Substitutions in a minibinder against a HicB-like antitoxin

The target was the HicB-like antitoxin of toxin-antitoxin system domain-containing protein from unclassified Candidatus Omnitrophota.

Target sequence: MDEIHMITVQVQLMKEGDTVIVNCPSLDLCGYGKTADEAKKDFDVAFKIFAKETTGHGTFEQALEELGWKKIQVRNRPRWKAGIELLGEVEKVQLSVPV

Starting binder sequence: SININIIVSFDKENKTVIVRINERESKPLPIKEGESVEVEAKFGEYTVTVAVYLVDGKIYALARVKKPGQPDRWFPGERSPIGRRILRRIRLPQ

Co-folded model of the target and the binder:
């Protein structure tokens, strides 16, 4: 049914020049601002548009499933679980460059 | 595969947007606060629709891809950190 009213997402805060980016890999969605607070507000607007468009076409749950989300039961209540989880630490990897 | 490049440009003074989907560019389209405009293009069996919203002086974009016999696929927009444009690249299998 229609008992799920919220989802919880993990986000990364990043910076490019003077712009703060809120990146959400599980939704393939970003928000932007001059501060973290502004970027989070921007991300919320972007999500509301995604939710409005997908719901208006009757595809919100399908859109989440295409992004890798699955419905699970937690203590007899349905909730959405993301298909992508953020791990804690930033890793550095060295790559060979073509000559 | 088919590569779809979407560019949305916003003219804040005139409150218009231009949507380009690969080589197809729209005319300037009026956009109002809280409302959206849509631009559509076809690539083989795929129909790509870009919806652009104006919210609190900023534009947001979302792409929907339809192919007969398959579920709709949704691609949220990316914004250029530098500017007044939204950029999105989409790869579609053939």
């Amino acid at each position: 049914m229609d008992e799920i009213h919220m989802i919880t997402v993990q986000v990364q805060l990043m910076k490019e020049g003077d712009t703060v980016i809120v990146n959400c890999p599980s939704l393939d969605l970003c928000g932007y601002g001059k501060t973290a607070d502004e970027a989070k507000k921007d991300f919320d607007v972007a999500f509301k548009i995604f939710a409005k468009e997908t719901t208006g076409h009757g595809t919100f749950e399908q859109a989440l499933e295409e992004l890798g989300w699955k419905k699970i039961q937690v203590r007899n209540r349905p909730r959405w679980k993301a298909g992508i989880e953020l791990l804690g630490e930033v890793e550095k990897v060295q790559l060979s460059v073509p000559v | 595969s088919i590569n779809i490049n979407i560019i949305v440009s916003f003219d804040k003074e005139n409150k218009t947007v231009i949507v380009r989907i690969n080589e197809r560019e729209s005319k300037p389209l009026p956009i109002k606060e809280g409302e959206s405009v849509e631009v559509e293009a076809k690539f083989g069996e795929y129909t790509v629709t870009v919806a652009v919203y104006l919210v609190d002086g900023k534009i947001y974009a979302l792409a929907r891809v339809k192919k007969p016999g398959q579920p709709d696929r949704w691609f949220p927009g990316e914004r250029s950190p530098i500017g007044r444009r939204i950029l999105r690249r989409i790869r579609l299998p053939q």

All structures and binding outcomes here were computed, and none was measured.

Round 1 changed the binder's glycine 77 to leucine, in a loop, and serine 80 to threonine, on strand 7. Neither had steady contact with the target. The variant was expected to bind about as well as the start, which remained the running best. The new side chains found no lasting partners either, which probably explains the indifference.

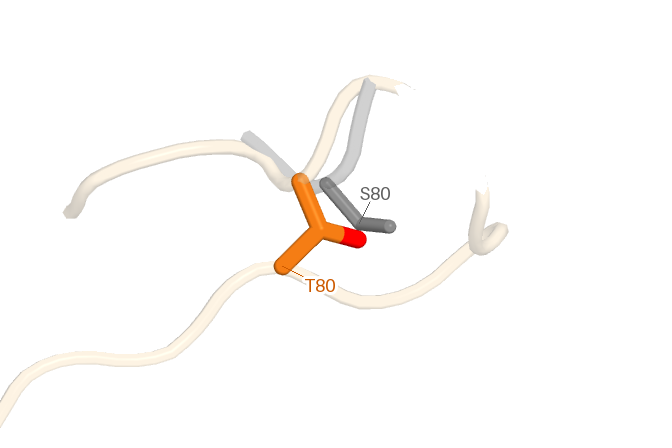
Serine 80 to threonine, with the old side chain gray and the new one orange; target residues, otherwise blue, are too distant to be drawn. These views use one predicted model apiece and draw its polar contacts as dashes; the text goes by what most predictions agree on, which may be fewer bonds.

Round 2 changed alanine 51 to arginine on strand 4 and lysine 58 to alanine on strand 5. Ala51 had grazed target Glu53, and Lys58 had grazed target Tyr32 and Asp42. A far weaker binder was expected. The complex could not be modelled reliably, so contacts could not explain the loss or assign it to either substitution.

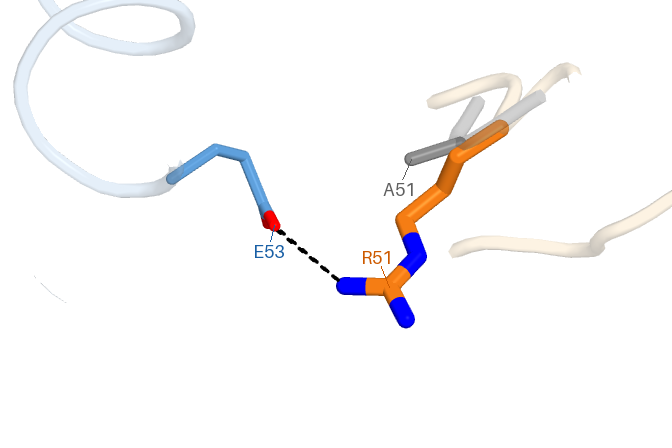
Alanine 51 to arginine, with target Glu53.

Round 3 paired alanine 51 to arginine, near target Glu53, with arginine 88 to histidine on strand 8, where Arg88 had formed a salt bridge with target Asp28. This design was expected to be a weaker binder, and its placement was uncertain. A mostly neutral histidine would replace that bridge poorly, though the bulky Arg51, shared with round 2, was also suspect.

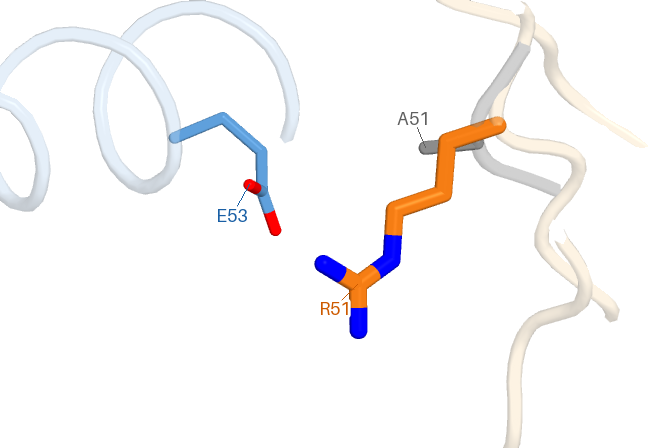
Alanine 51 to arginine, beside target Glu53.

Round 4 changed proline 81 to valine in a loop, where the proline had rested on target Thr19. Expected binding stayed about level, and the start was retained. Val81 lay against target Tyr32 instead, apparently trading one small nonpolar contact for another.

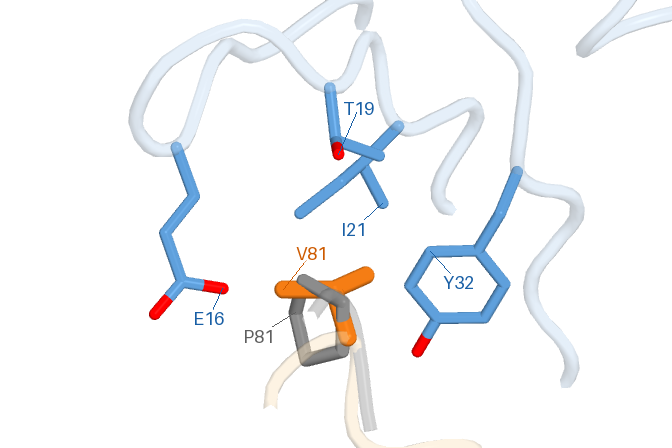
Proline 81 to valine, with target Glu16, Thr19, Ile21 and Tyr32.

Round 5 changed tyrosine 60 to aspartate on strand 5. The tyrosine had hydrogen-bonded to target Asp42 and covered Asp42, Val45, Ala46 and Ile49 along a helix. The result was expected to be a much weaker binder. No dependable binding position emerged. Aspartate probably both uncovered the nonpolar helix face and brought a negative charge near Asp42.

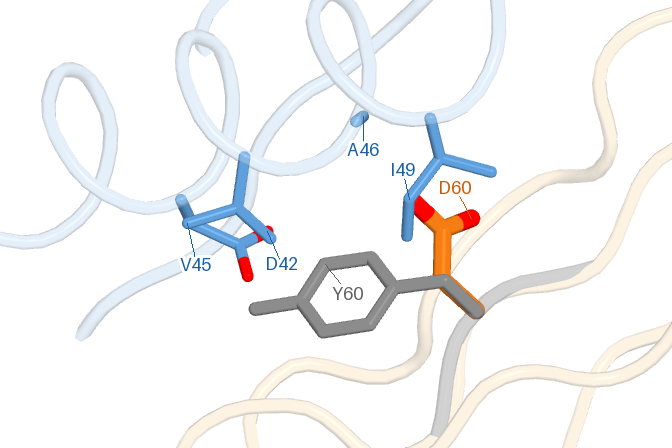
Tyrosine 60 to aspartate, overlaid on the earlier pose, with target Asp42, Val45, Ala46 and Ile49.

Round 6 changed valine 55 to phenylalanine on strand 4, where the valine had touched target Val45. The variant was expected to be an equally good binder, more or less, and was not kept. The ring reached target Ile49 as well as Val45, and binder Lys58 gained a hydrogen bond to the backbone of target Tyr32. The site seemed to accept extra bulk without rewarding it.

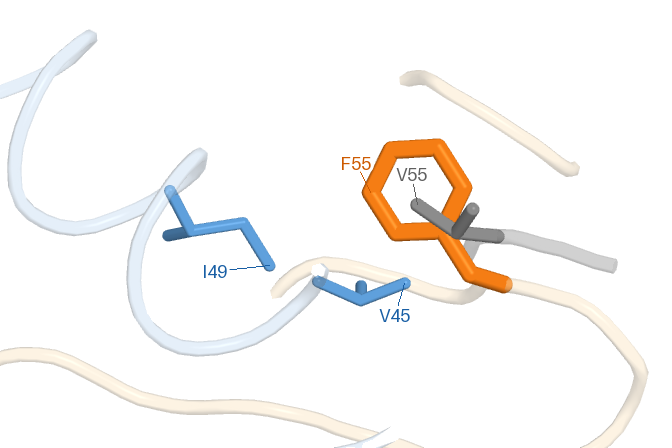
Valine 55 to phenylalanine, with target Val45 and Ile49.

Round 7 changed glutamate 78 to lysine and arginine 79 to glutamine, both on strand 7. Glu78 had only brushed target Tyr32, while Arg79 had leaned on Tyr32, made a backbone hydrogen bond to it and formed a salt bridge with target Asp42. The pair was expected to give a stronger binder, which became the running best. Lys78 settled against target Asp28, forming a salt bridge and a hydrogen bond to its backbone. Gln79 kept the Tyr32 contacts but lost the bridge. The charge reversal near Asp28 was a plausible cause, although neither substitution was tested alone.

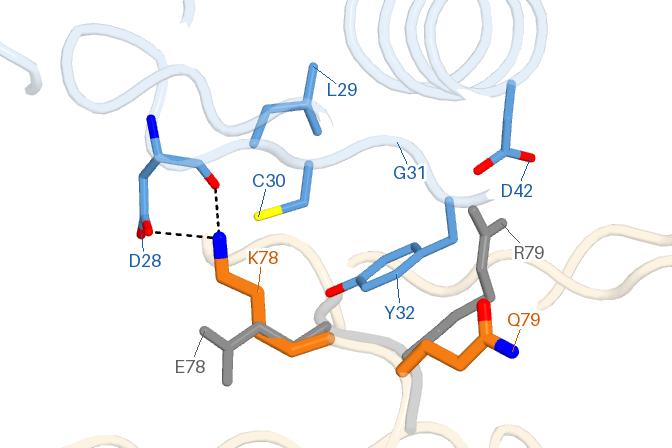
Glutamate 78 to lysine and arginine 79 to glutamine, with target Asp28, Leu29, Cys30, Gly31, Tyr32 and Asp42.

Round 8 changed tyrosine 53 to isoleucine on strand 4, proline 71 to arginine in a loop, and tryptophan 74 to proline on strand 6. On the target, Tyr53 had touched Ile49, Lys52 and Glu53, Pro71 had touched Gln62, and Trp74 had lain across Glu53, Thr54, His57 and Ala63 while hydrogen-bonding to Thr59. Expected binding fell sharply, and no trustworthy complex was obtained. Losing the aromatic rings or putting proline in a strand could each have contributed.

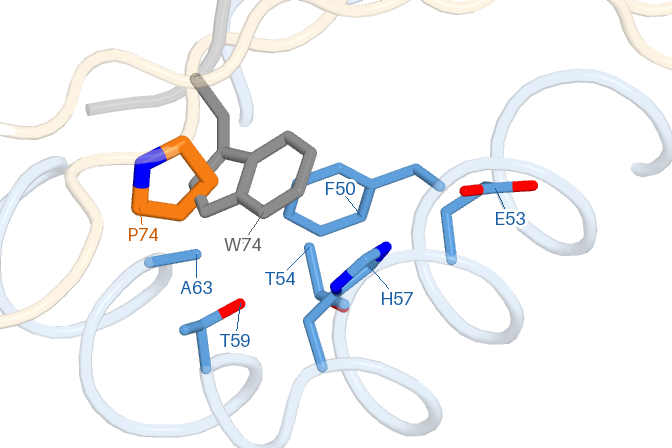
Tryptophan 74 to proline, with target Phe50, Glu53, Thr54, His57, Thr59 and Ala63.

Round 9 changed only tyrosine 53 to alanine. Its ring had met target Ile49, Lys52 and Glu53, with a hydrogen bond to Glu53. The design was expected to be a far weaker binder and could not be placed with confidence. Alanine presumably lacked both the reach to cover the helix and a polar group for Glu53.

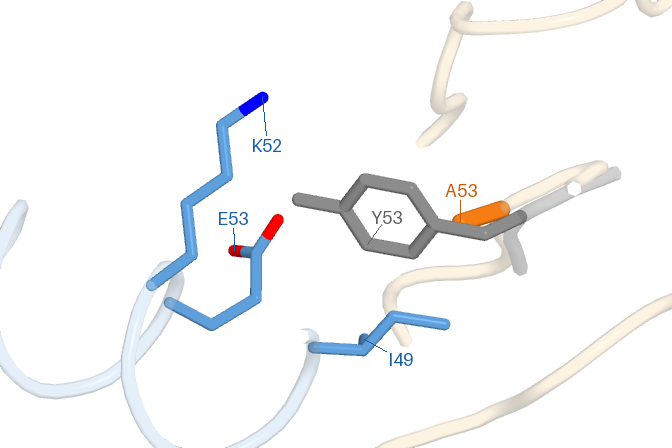
Tyrosine 53 to alanine, with target Ile49, Lys52 and Glu53.

Round 10 changed aspartate 72 to glutamate, at a loop position that had skimmed target Thr59, Gln62 and Glu66. A weaker binder was expected. Glu72 made a backbone hydrogen bond to target Gln62, so the contacts did not account for the decline.

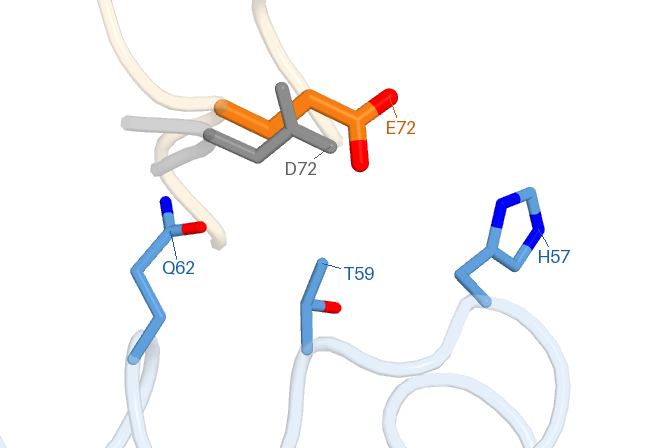
Aspartate 72 to glutamate, with target His57, Thr59 and Gln62.

Round 11 changed proline 71 to glycine and lysine 78 to phenylalanine. Pro71 had sat against target Gln62, and Lys78 had paired with target Asp28. The variant was expected to bind more weakly. Gly71 hardly reached Gln62, and Phe78 had no steady partner. Binder Pro76 shifted from target Leu29 to Phe50 and Leu67, and binder Gln79 exchanged its hydrogen bond to target Tyr32 for one to the Cys30 backbone. The missing charge pair or a looser loop may have been responsible.

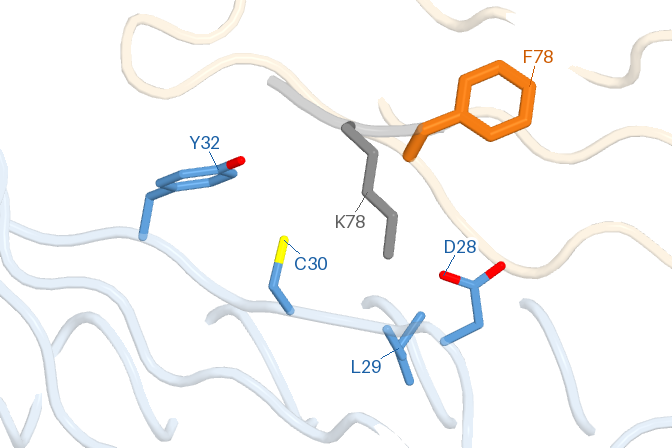
Lysine 78 to phenylalanine, with target Asp28, Leu29, Cys30 and Tyr32.

Round 12 changed leucine 62 to aspartate on strand 5 and arginine 73 to phenylalanine on strand 6. Leu62 had pressed against target Phe50 and Glu53, and Arg73 had just reached target Glu66. The expectation was a much weaker binder, with no reliable bound arrangement. A carboxylate would probably suit neither nonpolar Phe50 nor acidic Glu53, but the effect of Phe73 could not be separated out.

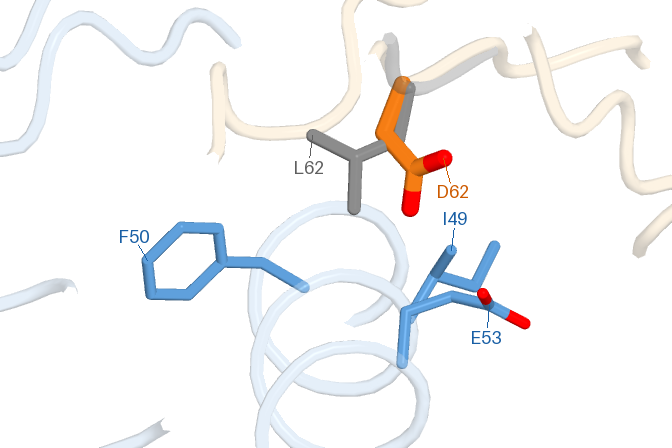
Leucine 62 to aspartate, overlaid on the earlier pose, with target Ile49, Phe50 and Glu53.

Round 13 changed tryptophan 74 to leucine, replacing the ring that had spanned target Glu53, Thr54, His57 and Ala63 and bonded to Thr59. This variant was expected to be a far weaker binder. Its position on the target was unresolved, but leucine's side chain cannot form a hydrogen bond, which may have mattered in this partly polar patch.

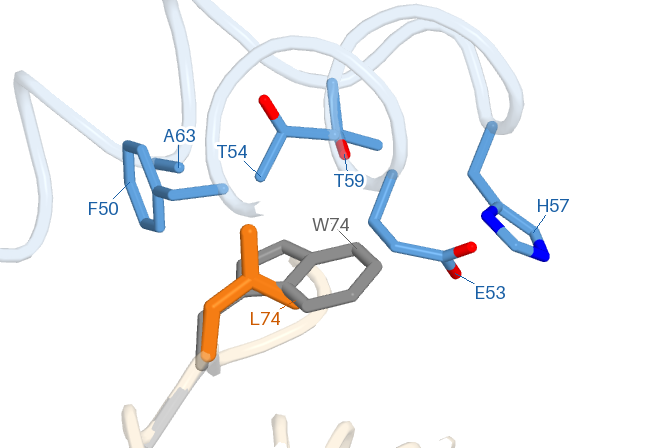
Tryptophan 74 to leucine, overlaid on the earlier pose, with target Phe50, Glu53, Thr54, His57, Thr59 and Ala63.

Round 14 changed isoleucine 18 to valine on strand 2, tryptophan 74 to serine, and arginine 88 to lysine. Ile18 had lacked steady target contact, Trp74 had occupied the patch around target Thr59, and Arg88 had paired with target Asp28. Expected to be a stronger binder, this design became the running best with all three substitutions. Ser74 kept the Thr59 hydrogen bond, Lys88 kept the salt bridge, and Val18 stayed out of contact.

Binder Val55 and Leu62 also gained contact with target Ile49, as did binder Lys58 with target Tyr32. Binder Tyr53 and Tyr60 lost their packing against target Lys52 and Asp42, respectively, and binder Gln79 lost its backbone bond to Tyr32. No single substitution could be credited, but the contrast with leucine suggested that hydrogen bonding mattered more than bulk at position 74.

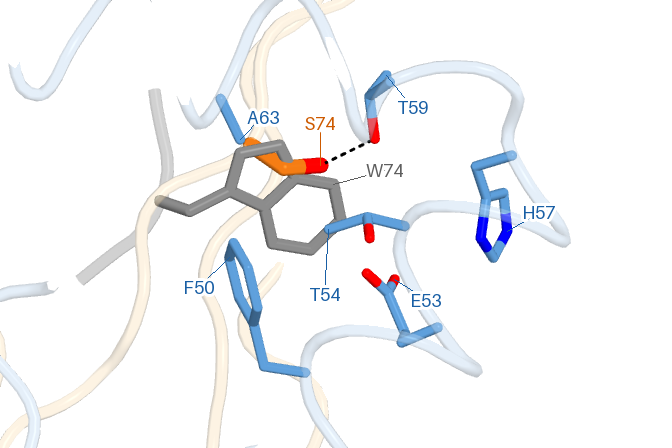
Tryptophan 74 to serine, with target Phe50, Glu53, Thr54, His57, Thr59 and Ala63.

Round 15 changed leucine 62 to phenylalanine and, on strand 6, phenylalanine 75 to isoleucine. Leu62 had contacted target Ile49, Phe50 and Glu53, and Phe75 had rested on target Glu66. A much weaker binder was expected. Phe62 lost Glu53, and Ile75 scarcely met Glu66. Binder Ser74 gained packing against target Thr59, but binder Lys78 lost its contacts with target Asn23, Leu29 and Cys30. The larger ring may have unseated the sheet, or Phe75 may have been a needed support.

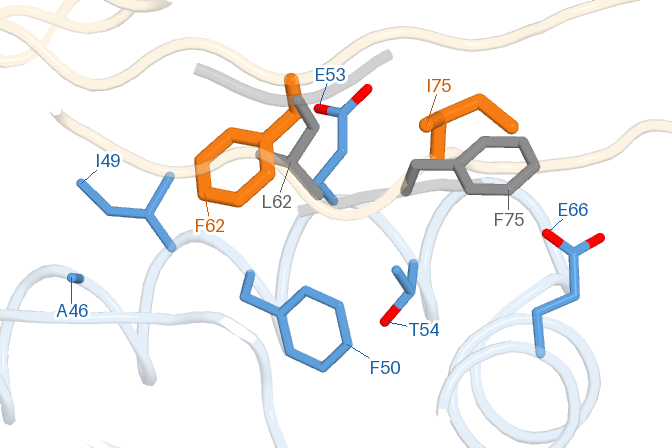
Leucine 62 to phenylalanine and phenylalanine 75 to isoleucine, with target Ala46, Ile49, Phe50, Glu53, Thr54 and Glu66.

Round 16 changed lysine 78 to glutamate. The lysine had hydrogen-bonded to target Asn23 and stretched along Asp28, Leu29 and Cys30. The design was expected to bind far more weakly. Glu78 sat close to the likewise negative Asp28, making repulsion the likely cause. Binder Leu62 also lost target Ile49 and Phe50, and binder Gln79 lost its bond to target Cys30, although binder Tyr60 and Pro76 gained packing against target Asp42 and Asp28, respectively.

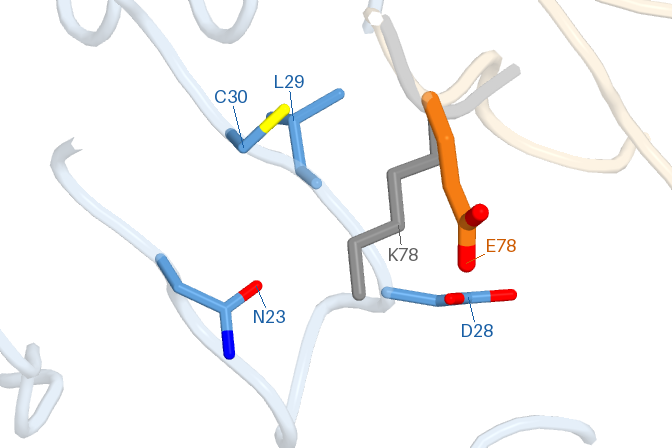
Lysine 78 to glutamate, with target Asn23, Asp28, Leu29 and Cys30.

Round 17 changed glutamate 23 to aspartate at a binder loop position with no lasting target contact. Expected binding was essentially unchanged, and the running best stood. The aspartate also stayed clear of the target, and binder Leu62 lost contact with target Ile49 at no apparent cost.

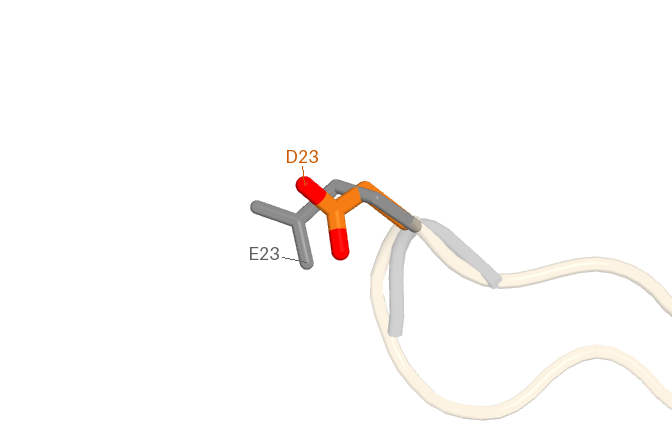
Glutamate 23 to aspartate, with no target residue near enough to be drawn.

Round 18 changed leucine 62 to valine, where the leucine had met target Ile49, Phe50 and Glu53. The variant was expected to be a stronger binder and was carried forward as the running best. Val62 touched only Phe50 and Glu53, so no added contact explained the gain. Valine is compact and favors strands, and it may have let the sheet sit more comfortably against the helix.

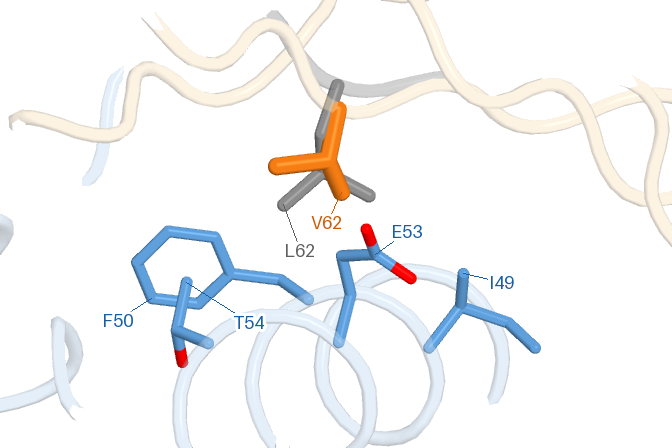
Leucine 62 to valine, with target Ile49, Phe50, Glu53 and Thr54.

Round 19 changed serine 74 to tryptophan, lysine 78 to phenylalanine and glutamine 79 to arginine. On the target, Ser74 had bonded to Thr59, Lys78 had engaged Asn23, Asp28, Leu29 and Cys30, and Gln79 had lain against Tyr32 while bonding to Asp42 and the Cys30 backbone. The combination was expected to be a far weaker binder.

Trp74 covered target Glu53, Thr54 and Ala63 without the Thr59 bond, Phe78 merely brushed target Tyr32, and Arg79 formed a salt bridge with target Glu16. Among other shifts, binder Lys58 let go of Tyr32. The loss of these polar contacts probably mattered, though no one substitution could be blamed.

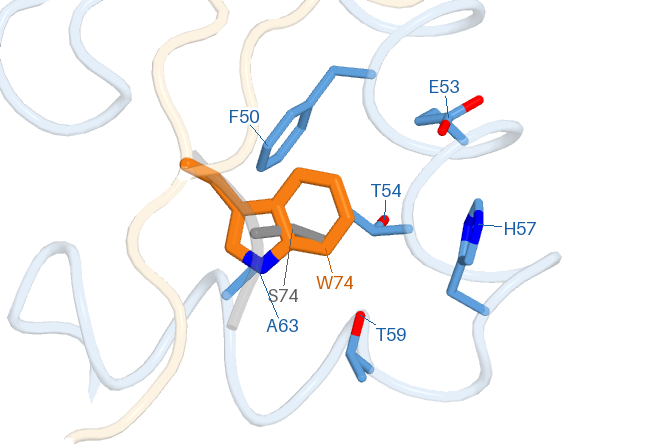
Serine 74 to tryptophan, with target Phe50, Glu53, Thr54, His57, Thr59 and Ala63.

The best design overall came from round 18 and differed from the start by Val18, Val62, Ser74, Lys78, Gln79 and Lys88. It was expected to be a far stronger binder than the start, and its interface was modelled with confidence.

Final binder sequence: SININIIVSFDKENKTVVVRINERESKPLPIKEGESVEVEAKFGEYTVTVAVYLVDGKIYAVARVKKPGQPDRSFPGKQSPIGRRILKRIRLPQ

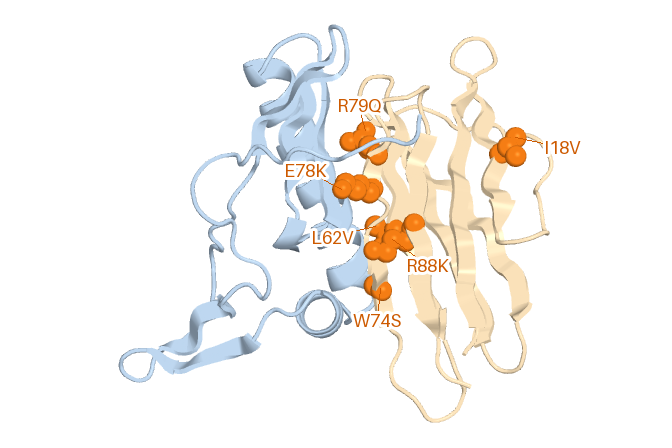
The whole final complex, with the target pale blue, the binder pale orange and side chains that differ from the start as orange spheres.

Against this target, the predictions favored a sheet that covered the helix face from Asp42 to Glu53. Binder Tyr53 and Tyr60 each supplied an aromatic surface and a hydrogen bond to an acidic target residue. Binder position 62 did best with a compact nonpolar side chain against target Phe50, while position 55 accepted valine or phenylalanine.

Around that patch, the predictions favored matched polar groups: lysine at binder position 78 and a positive charge at 88 beside target Asp28, and a hydrogen-bonding side chain at 74 for target Thr59. Binder Gln79 linked target Cys30, Tyr32 and Asp42, though its own contribution was never isolated.

The clearest things to avoid, by predicted binding, were acidic residues at binder positions 60 and 78, alanine at 53 and leucine at 74, with a smaller penalty for glutamate at 72. Arginine at 51, aspartate or phenylalanine at 62 and phenylalanine at 78 also appeared unfavorable, but were tried only alongside other substitutions.